Reworking a nanobody interface on a DUF4279 domain

The surface covered by this binder is a mixed one. Greasy side chains on neighboring strands form its middle, loops carrying acidic residues lie around them, and the flexible start of the chain sits at one side. The target is a DUF4279 domain-containing protein from the bacterium Gimesia chilikensis, and the binder is a nanobody, a single antibody domain that makes most of its contacts through three loops, CDR1 to CDR3. Every structure here, and every effect on binding, was computed with a structure prediction model; nothing was measured.

Target sequence: MAYFVSRADEAPLDPDRVESILSAGQSIVQWELVSTVPDLQGTCEFRSRMDQIAEVRVFTALISFEGDEDAILEFALWFQSQYDLPLVFGHPAAPAEIELTSIQTVEDLQSAMEDEWG

Starting nanobody: EVQLVESGGGLVQTGGSLRLSCTASGSLSDFGFIGWYRQVPGTQYELVAGISIGGDLYYEDSVKGRFTISRDNAKNTLYLQMNSLKPEDTGMYYCAGLDISSGRWSWGQGTQVTVSS

Predicted structure:
Amino acid sequence: MAYFVSRADEAPLDPDRVESILSAGQSIVQWELVSTVPDLQGTCEFRSRMDQIAEVRVFTALISFEGDEDAILEFALWFQSQYDLPLVFGHPAAPAEIELTSIQTVEDLQSAMEDEWG
Amino acid sequence: EVQLVESGGGLVQTGGSLRLSCTASGSLSDFGFIGWYRQVPGTQYELVAGISIGGDLYYEDSVKGRFTISRDNAKNTLYLQMNSLKPEDTGMYYCAGLDISSGRWSWGQGTQVTVSS
């Protein structure tokens, strides 16, 4: 799974904001701050409302994922709602990134992926 | 910024083979994803093959079983072995990677692959 989230303005993810959001998230399991690996801020699991799991790695400027696709989409939308700066959702095979600020539901994100990525 | 330089393109007959190389000026581990893209003039870039930081491999359906992506960490070099080449594989091939520290894509200058019928 090669989905990623990054800032629309192509800047680093603020470590203090990441820590504040992921250490307090109701659906976040085991946020672990990592200070010993260059460019890795930390890791966690995200548990979707349907009890599906996304493994989350937060690097300096992007978030990568493993696990359930629906959980990944749910995390991306939730994280955008908390971060308060525009984020984008992407895939290396896709021709364009999807701006998350205008997307409300997983179903809406799936539709945008179909429309923009084919 | 890590720079990427491709080599290994050329003219080959249908059924032939080529190996593309992409040498990074830094570590390949600086990329959350690195891979080979191709473009026929007037078309969009398409991902041919790639490797994510988690180790997942990606191949376009039309190249599965014919192309193999690999890496040599000691040389900071990514390879694409292309076998059983077809005229539709003709295009400019680019190495590109998503830098985990900047969130930006680094692209090489490209290497031409031309498959004659």

Residues are numbered sequentially along each chain, not by an antibody scheme. On the target, Phe4, Phe59, Leu62 and Pro92 lie in strands and make up the greasy middle. Arg57 and Glu66 are strand residues too, while Met1, Glu10, Asp39 and Ala61 belong to loops. In the starting model, the binder's Leu98 and Ile100 in CDR3 packed against the middle, Ile53 in CDR2 met Phe59, and Phe33 in CDR1 met Ala2 and Pro92. The framework residue Tyr37 hydrogen-bonded to the backbone of Pro92. In each round one or more mutations were made to the best design so far, the template.

The first round tested W105F, near the end of CDR3. Once it was introduced, the binder was predicted to become weaker, and the template stayed as it was. Trp105 had packed on the target's Pro92, and Phe105 did the same. The smaller ring probably covered less of the proline, though the contacts alone do not show a loss.

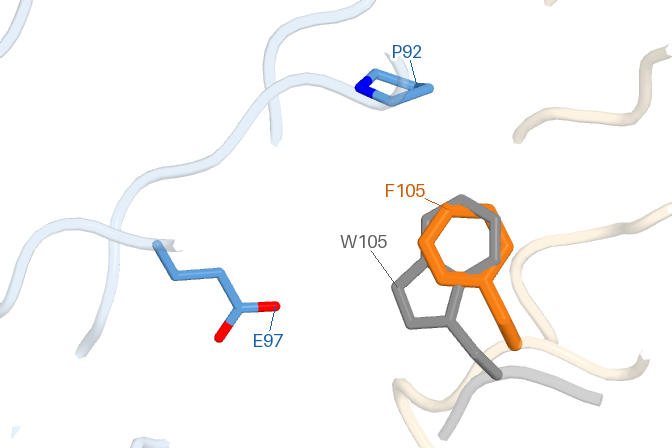
Close-up of W105F beside target residues Pro92 and Glu97, with the old side chain in gray, the new one in orange and the target in blue. Here and below, any dashes link polar atoms that lie close in one sampled model; the text follows the consensus of the predictions, so the two can differ.

The second round tested I100R, in the middle of CDR3. The variant's predicted affinity sank far below the template's, so Ile100 was kept. Ile100 had packed on the target's Asp39, Phe59 and Leu62, and its backbone had paired with that of Ala61. The variant could not be placed reliably, so its own contacts are unknown. A likely reason is that a long, charged side chain suits a site beside Phe59 and Leu62 poorly.

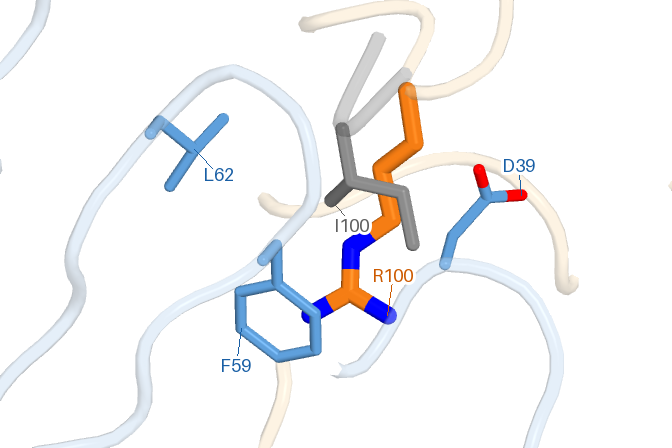
I100R, laid onto the earlier design's pose, near target residues Asp39, Phe59 and Leu62.

The third round moved one residue along, to S101D. In silico, this mutation should lower affinity for the target by a wide margin, and it was not carried forward. Ser101 had made only light contact with the target's Asp39, Thr60 and Ala61, and the model gave no trustworthy position for Asp101. Placing a negative charge near Asp39, which is also negative, may have caused repulsion.

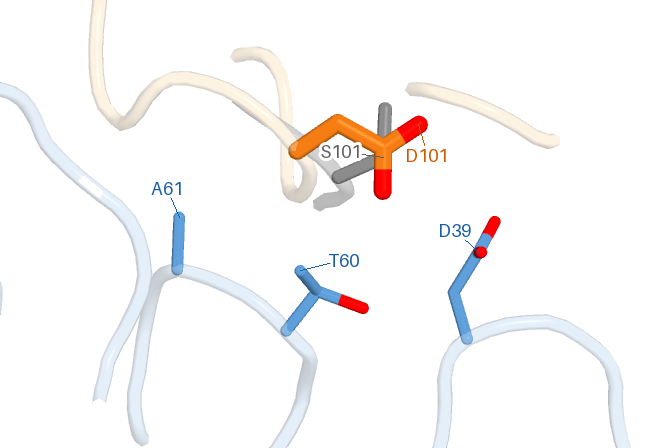
S101D near target residues Asp39, Thr60 and Ala61.

The fourth round combined G54D/S102R/W105F. Set against the template, the triple variant was predicted to bind better, and it became the new template. Gly54 in CDR2 had only grazed the target's Arg57 and Glu66; Asp54 formed a salt bridge with Arg57, although it also lay near the like-charged Glu66. Ser102 in CDR3 had brushed Glu10 and Ala61, and Arg102 formed a salt bridge with Glu10. Phe105 now packed on Phe4 as well as Pro92. Elsewhere, Phe33 and Leu47 gained contact with Met1, and the backbone of Gly103 hydrogen-bonded to Ser6, while Leu47 left Pro92 and Asp56 lost its bond to the backbone of Met1. The two new pairs of opposite charge plausibly helped, but the round cannot divide the credit among the three mutations.

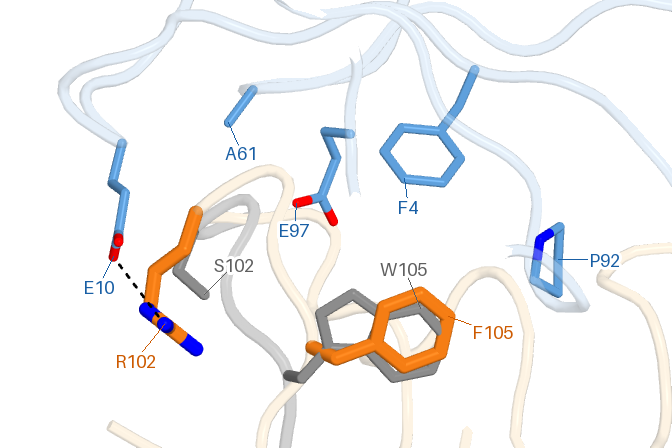
W105F and S102R from the triple variant, near target residues Phe4, Glu10, Ala61, Pro92 and Glu97.

The fifth round tested G32N, in CDR1. With this mutation in place, the binder was predicted to become tighter, and Asn32 joined the template. Gly32 had made no steady contact with the target, whereas Asn32 packed on Leu62. Glycine has no side chain to offer, so the gain probably came from filling space beside that leucine.

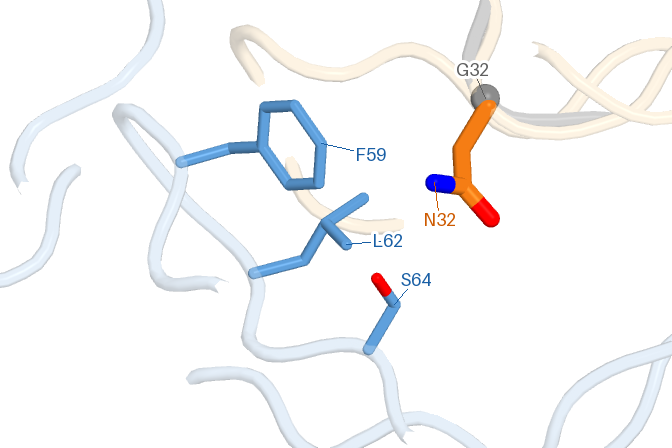
G32N near target residues Phe59, Leu62 and Ser64.

The sixth round combined D99E/R102P/R104Y, all in CDR3. The variant's affinity was predicted to fall far below the template's, and none of the three was kept. Asp99 had touched Leu62 only lightly. Arg102 had held its salt bridge with Glu10, and Arg104 had hydrogen-bonded to Ser6 and to the backbones of Arg7 and Ala8 while packing on Glu10. No dependable model of the variant emerged. Removing two positive charges from beside Glu10 is a likely part of the cause, but the mutations were not separated.

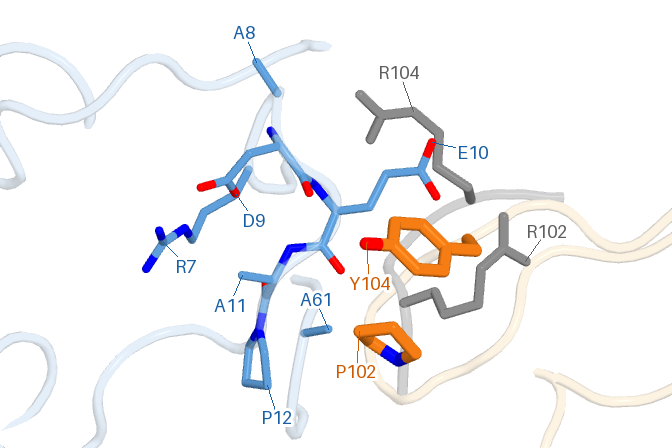
R104Y and R102P, laid onto the earlier design's pose, near target residues Arg7 to Pro12 and Ala61.

The seventh round tested L98D, at the start of CDR3's contact with the target. In silico, it should greatly reduce affinity, and Leu98 stayed. Leu98 had packed on the target's Phe4 and Leu62; where Asp98 would sit could not be settled. A charged side chain is a poor match for two greasy ones, which probably explains the drop.

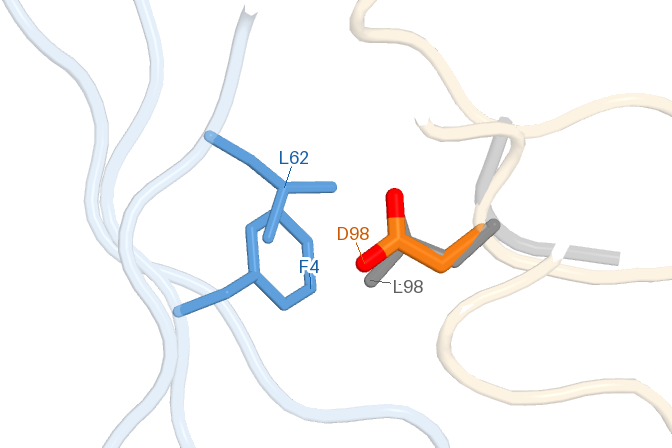
L98D, laid onto the earlier design's pose, near target residues Phe4 and Leu62.

The eighth round tested F33L, in CDR1. Compared with the template, the variant was predicted to be a far inferior binder, and Phe33 was retained. Leu33 still packed on the target's Met1 and Pro92, as Phe33 had, and the salt bridge to Glu10 passed from Arg102 to Arg104. Losing the broad, flat ring may have mattered, but these contacts do not account for so large a fall.

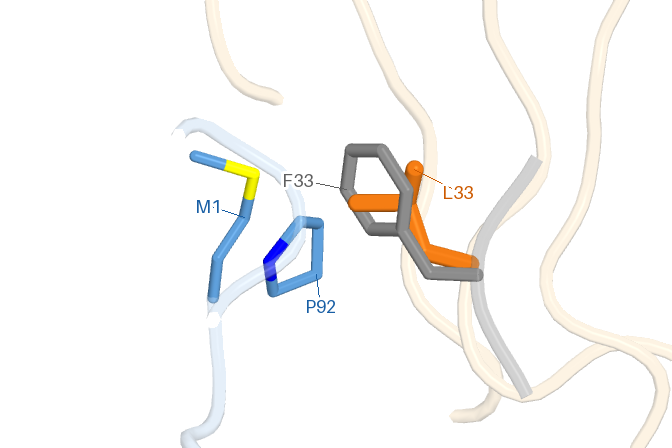
F33L near target residues Met1 and Pro92.

The ninth round combined F33T/D54A/Y58F. Once these were introduced, the binder was predicted to become much weaker, and the template did not change. Thr33 kept contact with Met1 and Pro92, and Phe58 packed on Met1 just as Tyr58 had. Ala54, however, touched nothing steadily, so the salt bridge to Arg57 was gone, and Ile53 lost its packing on Phe59. Asp56 also came near the like-charged Glu66. The lost charge pair probably contributed, though the share of each mutation is unknown.

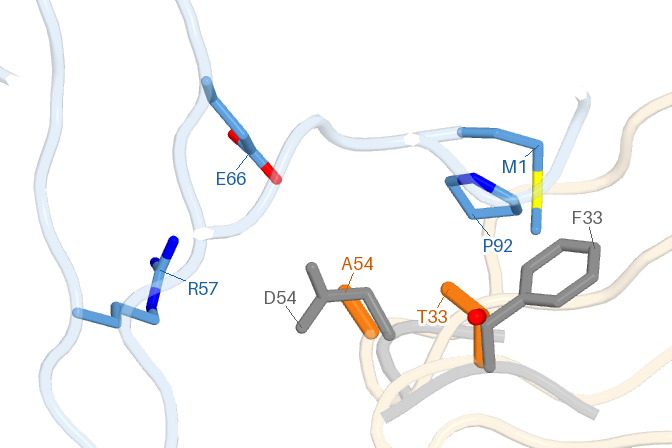
F33T and D54A near target residues Met1, Arg57, Glu66 and Pro92.

The tenth round combined I53V/L98F/R104Q. The variant's affinity probably sank far below the template's, according to the prediction, and all three were dropped. Val53 lost the contact Ile53 had made with Phe59. Phe98 packed on Ala2 and Pro92 in addition to Leu98's partners, Phe4 and Leu62. Gln104 held none of Arg104's contacts with Ser6, Arg7, Ala8 and Glu10. The binder also settled in a different pose, so these changes cannot be weighed one by one; extra greasy contact at Phe98 evidently did not make up for the rest.

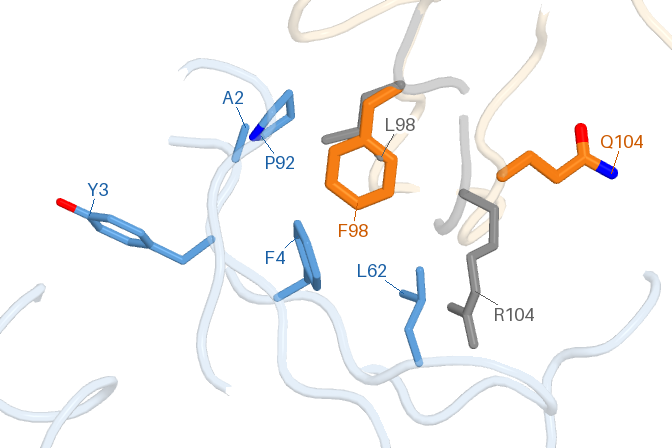
L98F and R104Q, with the old binder laid onto the new pose, near target residues Ala2, Tyr3, Phe4, Leu62 and Pro92.

The eleventh round combined I53M/R102P/G103R. In silico, the trio should lower affinity severely, and the template stood. At stake were Ile53's packing on Phe59, Arg102's salt bridge with Glu10 and the hydrogen bond from Gly103's backbone to Ser6. The variant's pose was too uncertain to show what replaced them. Proline at 102 certainly removes the positive charge that faced Glu10, but this round does not show which mutation did the most harm.

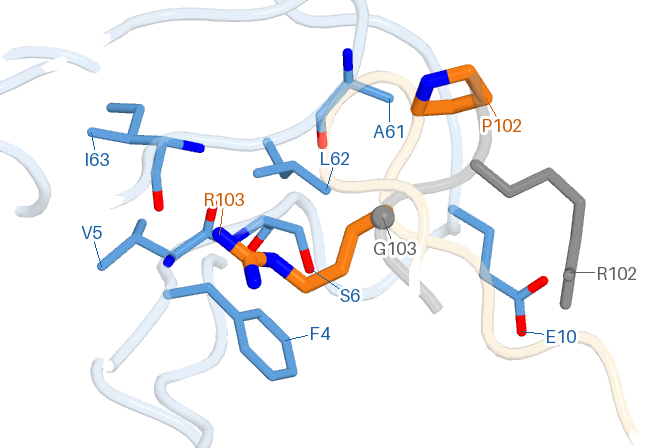
G103R and R102P, laid onto the earlier design's pose, near target residues Phe4 to Ser6, Glu10 and Ala61 to Ile63.

The twelfth round tested Y58F alone, in CDR2. Set against the template, the variant was predicted to bind about equally well, and Tyr58 was kept. Both side chains packed on the target's Met1. The two differ only by a hydroxyl group, which seems to add little here.

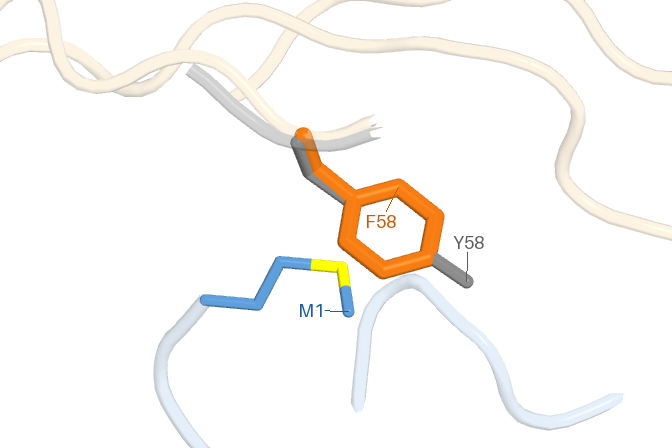
Y58F near target residue Met1.

The thirteenth round tested I100L. With leucine there, the binder was predicted to become neither tighter nor weaker, and Ile100 remained. Leu100 kept the packing on Asp39 and Phe59 and the backbone pairing with Ala61, and also reached Leu62. Nearby, Arg104 gave up its bonds to Ser6 and the backbone of Arg7 but gained a salt bridge with Glu10 and packing on Ala8 and Glu97. Leucine and isoleucine are equally greasy and alike in size, which probably explains the tie.

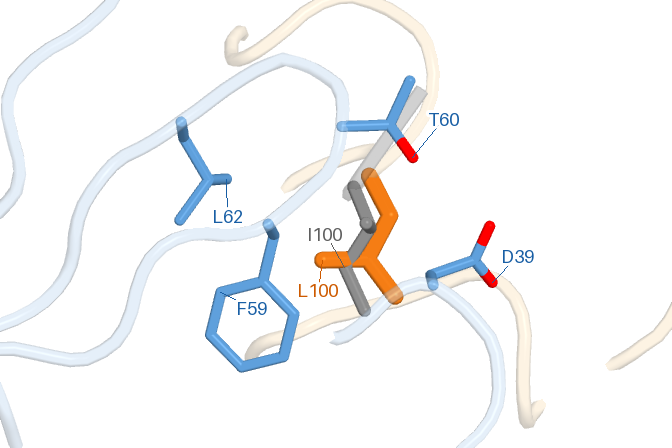
I100L near target residues Asp39, Phe59, Thr60 and Leu62.

The fourteenth round tested G103R alone, in CDR3. The variant's predicted affinity dropped far below the template's, and Gly103 stayed. The backbone of Gly103 had hydrogen-bonded to the target's Ser6; Arg103 could not be positioned with any certainty. A long side chain probably does not fit where glycine had none.

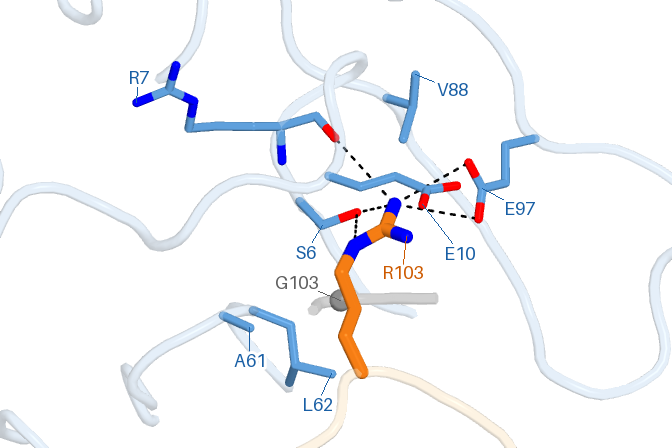
G103R near target residues Ser6, Arg7, Glu10, Ala61, Leu62, Val88 and Glu97.

The fifteenth round combined D30N/R102L/R104I. In silico, this variant should have lower affinity for the target, and the template was unchanged. Asn30 no longer placed a negative charge near Asp39. Leu102, however, only skimmed Glu10 and Ala61, without the salt bridge, and Ile104 packed on Glu10 but lost the hydrogen bonds to Ser6, Arg7 and Ala8. Asn32 gained a hydrogen bond to Ser64 and Asp56 one to the backbone of Met1, while Phe33, Leu47 and Tyr58 all left Met1. Trading two arginines for greasy side chains beside an acidic residue probably cost more than these gains returned.

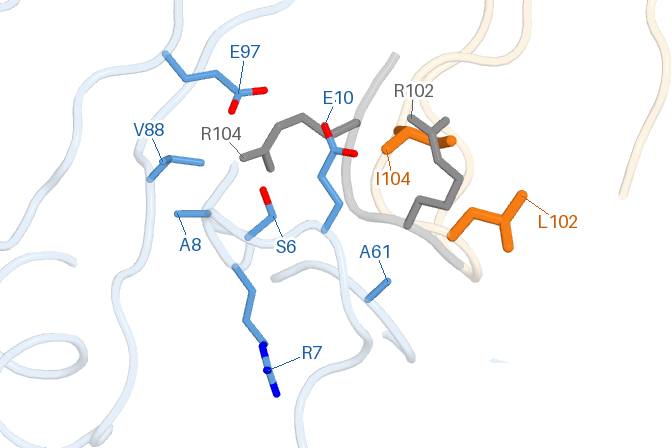
R104I and R102L near target residues Ser6, Arg7, Ala8, Glu10, Ala61, Val88 and Glu97.

The sixteenth round combined I100T/S101Y/F105V. Measured against the template, the variant was predicted to be far inferior, and it was set aside. Thr100 only grazed Arg57 and Phe59 and lost the backbone pairing with Ala61. Tyr101 lightly met Arg57, and Val105 lost the contacts with Phe4 and Pro92. The binder shifted on the target, and Asn32 came away from Leu62. Smaller side chains at 100 and 105 probably left the greasy middle poorly covered, though the three mutations were not tested apart.

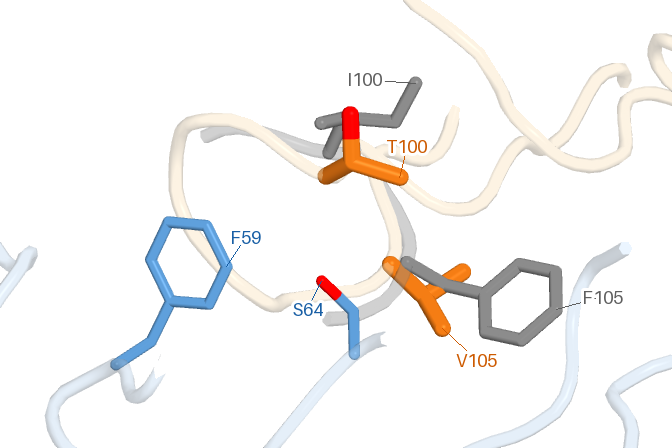
I100T and F105V, with the old binder laid onto the new pose, near target residues Phe59 and Ser64.

The best design was therefore the template left by the fifth round, the starting nanobody with G32N/G54D/S102R/W105F. It was predicted to bind far better than the start, in a pose the model placed with confidence.

Final nanobody: EVQLVESGGGLVQTGGSLRLSCTASGSLSDFNFIGWYRQVPGTQYELVAGISIDGDLYYEDSVKGRFTISRDNAKNTLYLQMNSLKPEDTGMYYCAGLDISRGRFSWGQGTQVTVSS

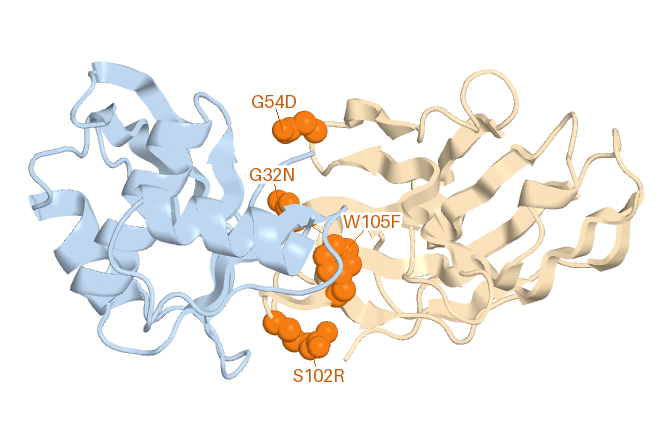
The whole final complex, with the target in pale blue, the binder in pale orange and the side chains that differ from the start as orange spheres.

Taken together, the predictions favor a binder that matches this surface patch by patch. Against Phe4, Phe59 and Leu62 they favor greasy side chains from CDR3: leucine at 98, where aspartate was strongly disfavored, and isoleucine or leucine at 100, where arginine was. Isoleucine at 53 also covers Phe59, but its replacements were tried only alongside other mutations. At 33, phenylalanine is favored over leucine for meeting Met1 and Pro92, while at 58 tyrosine and phenylalanine serve equally well. Asparagine at 32 adds useful contact with Leu62. At 105 the advice depends on context: phenylalanine alone looked worse than tryptophan in the starting design, yet it belongs to the best combination.

Around that middle, charge should be matched. Arginine at 102 and 104 suits the neighborhood of Glu10, and aspartate at 54 suits Arg57, although the evidence for all three comes from combined mutations. What the predictions advise against is a negative charge at 101, close to Asp39, and a bulky side chain at 103, where glycine lets the backbone meet Ser6.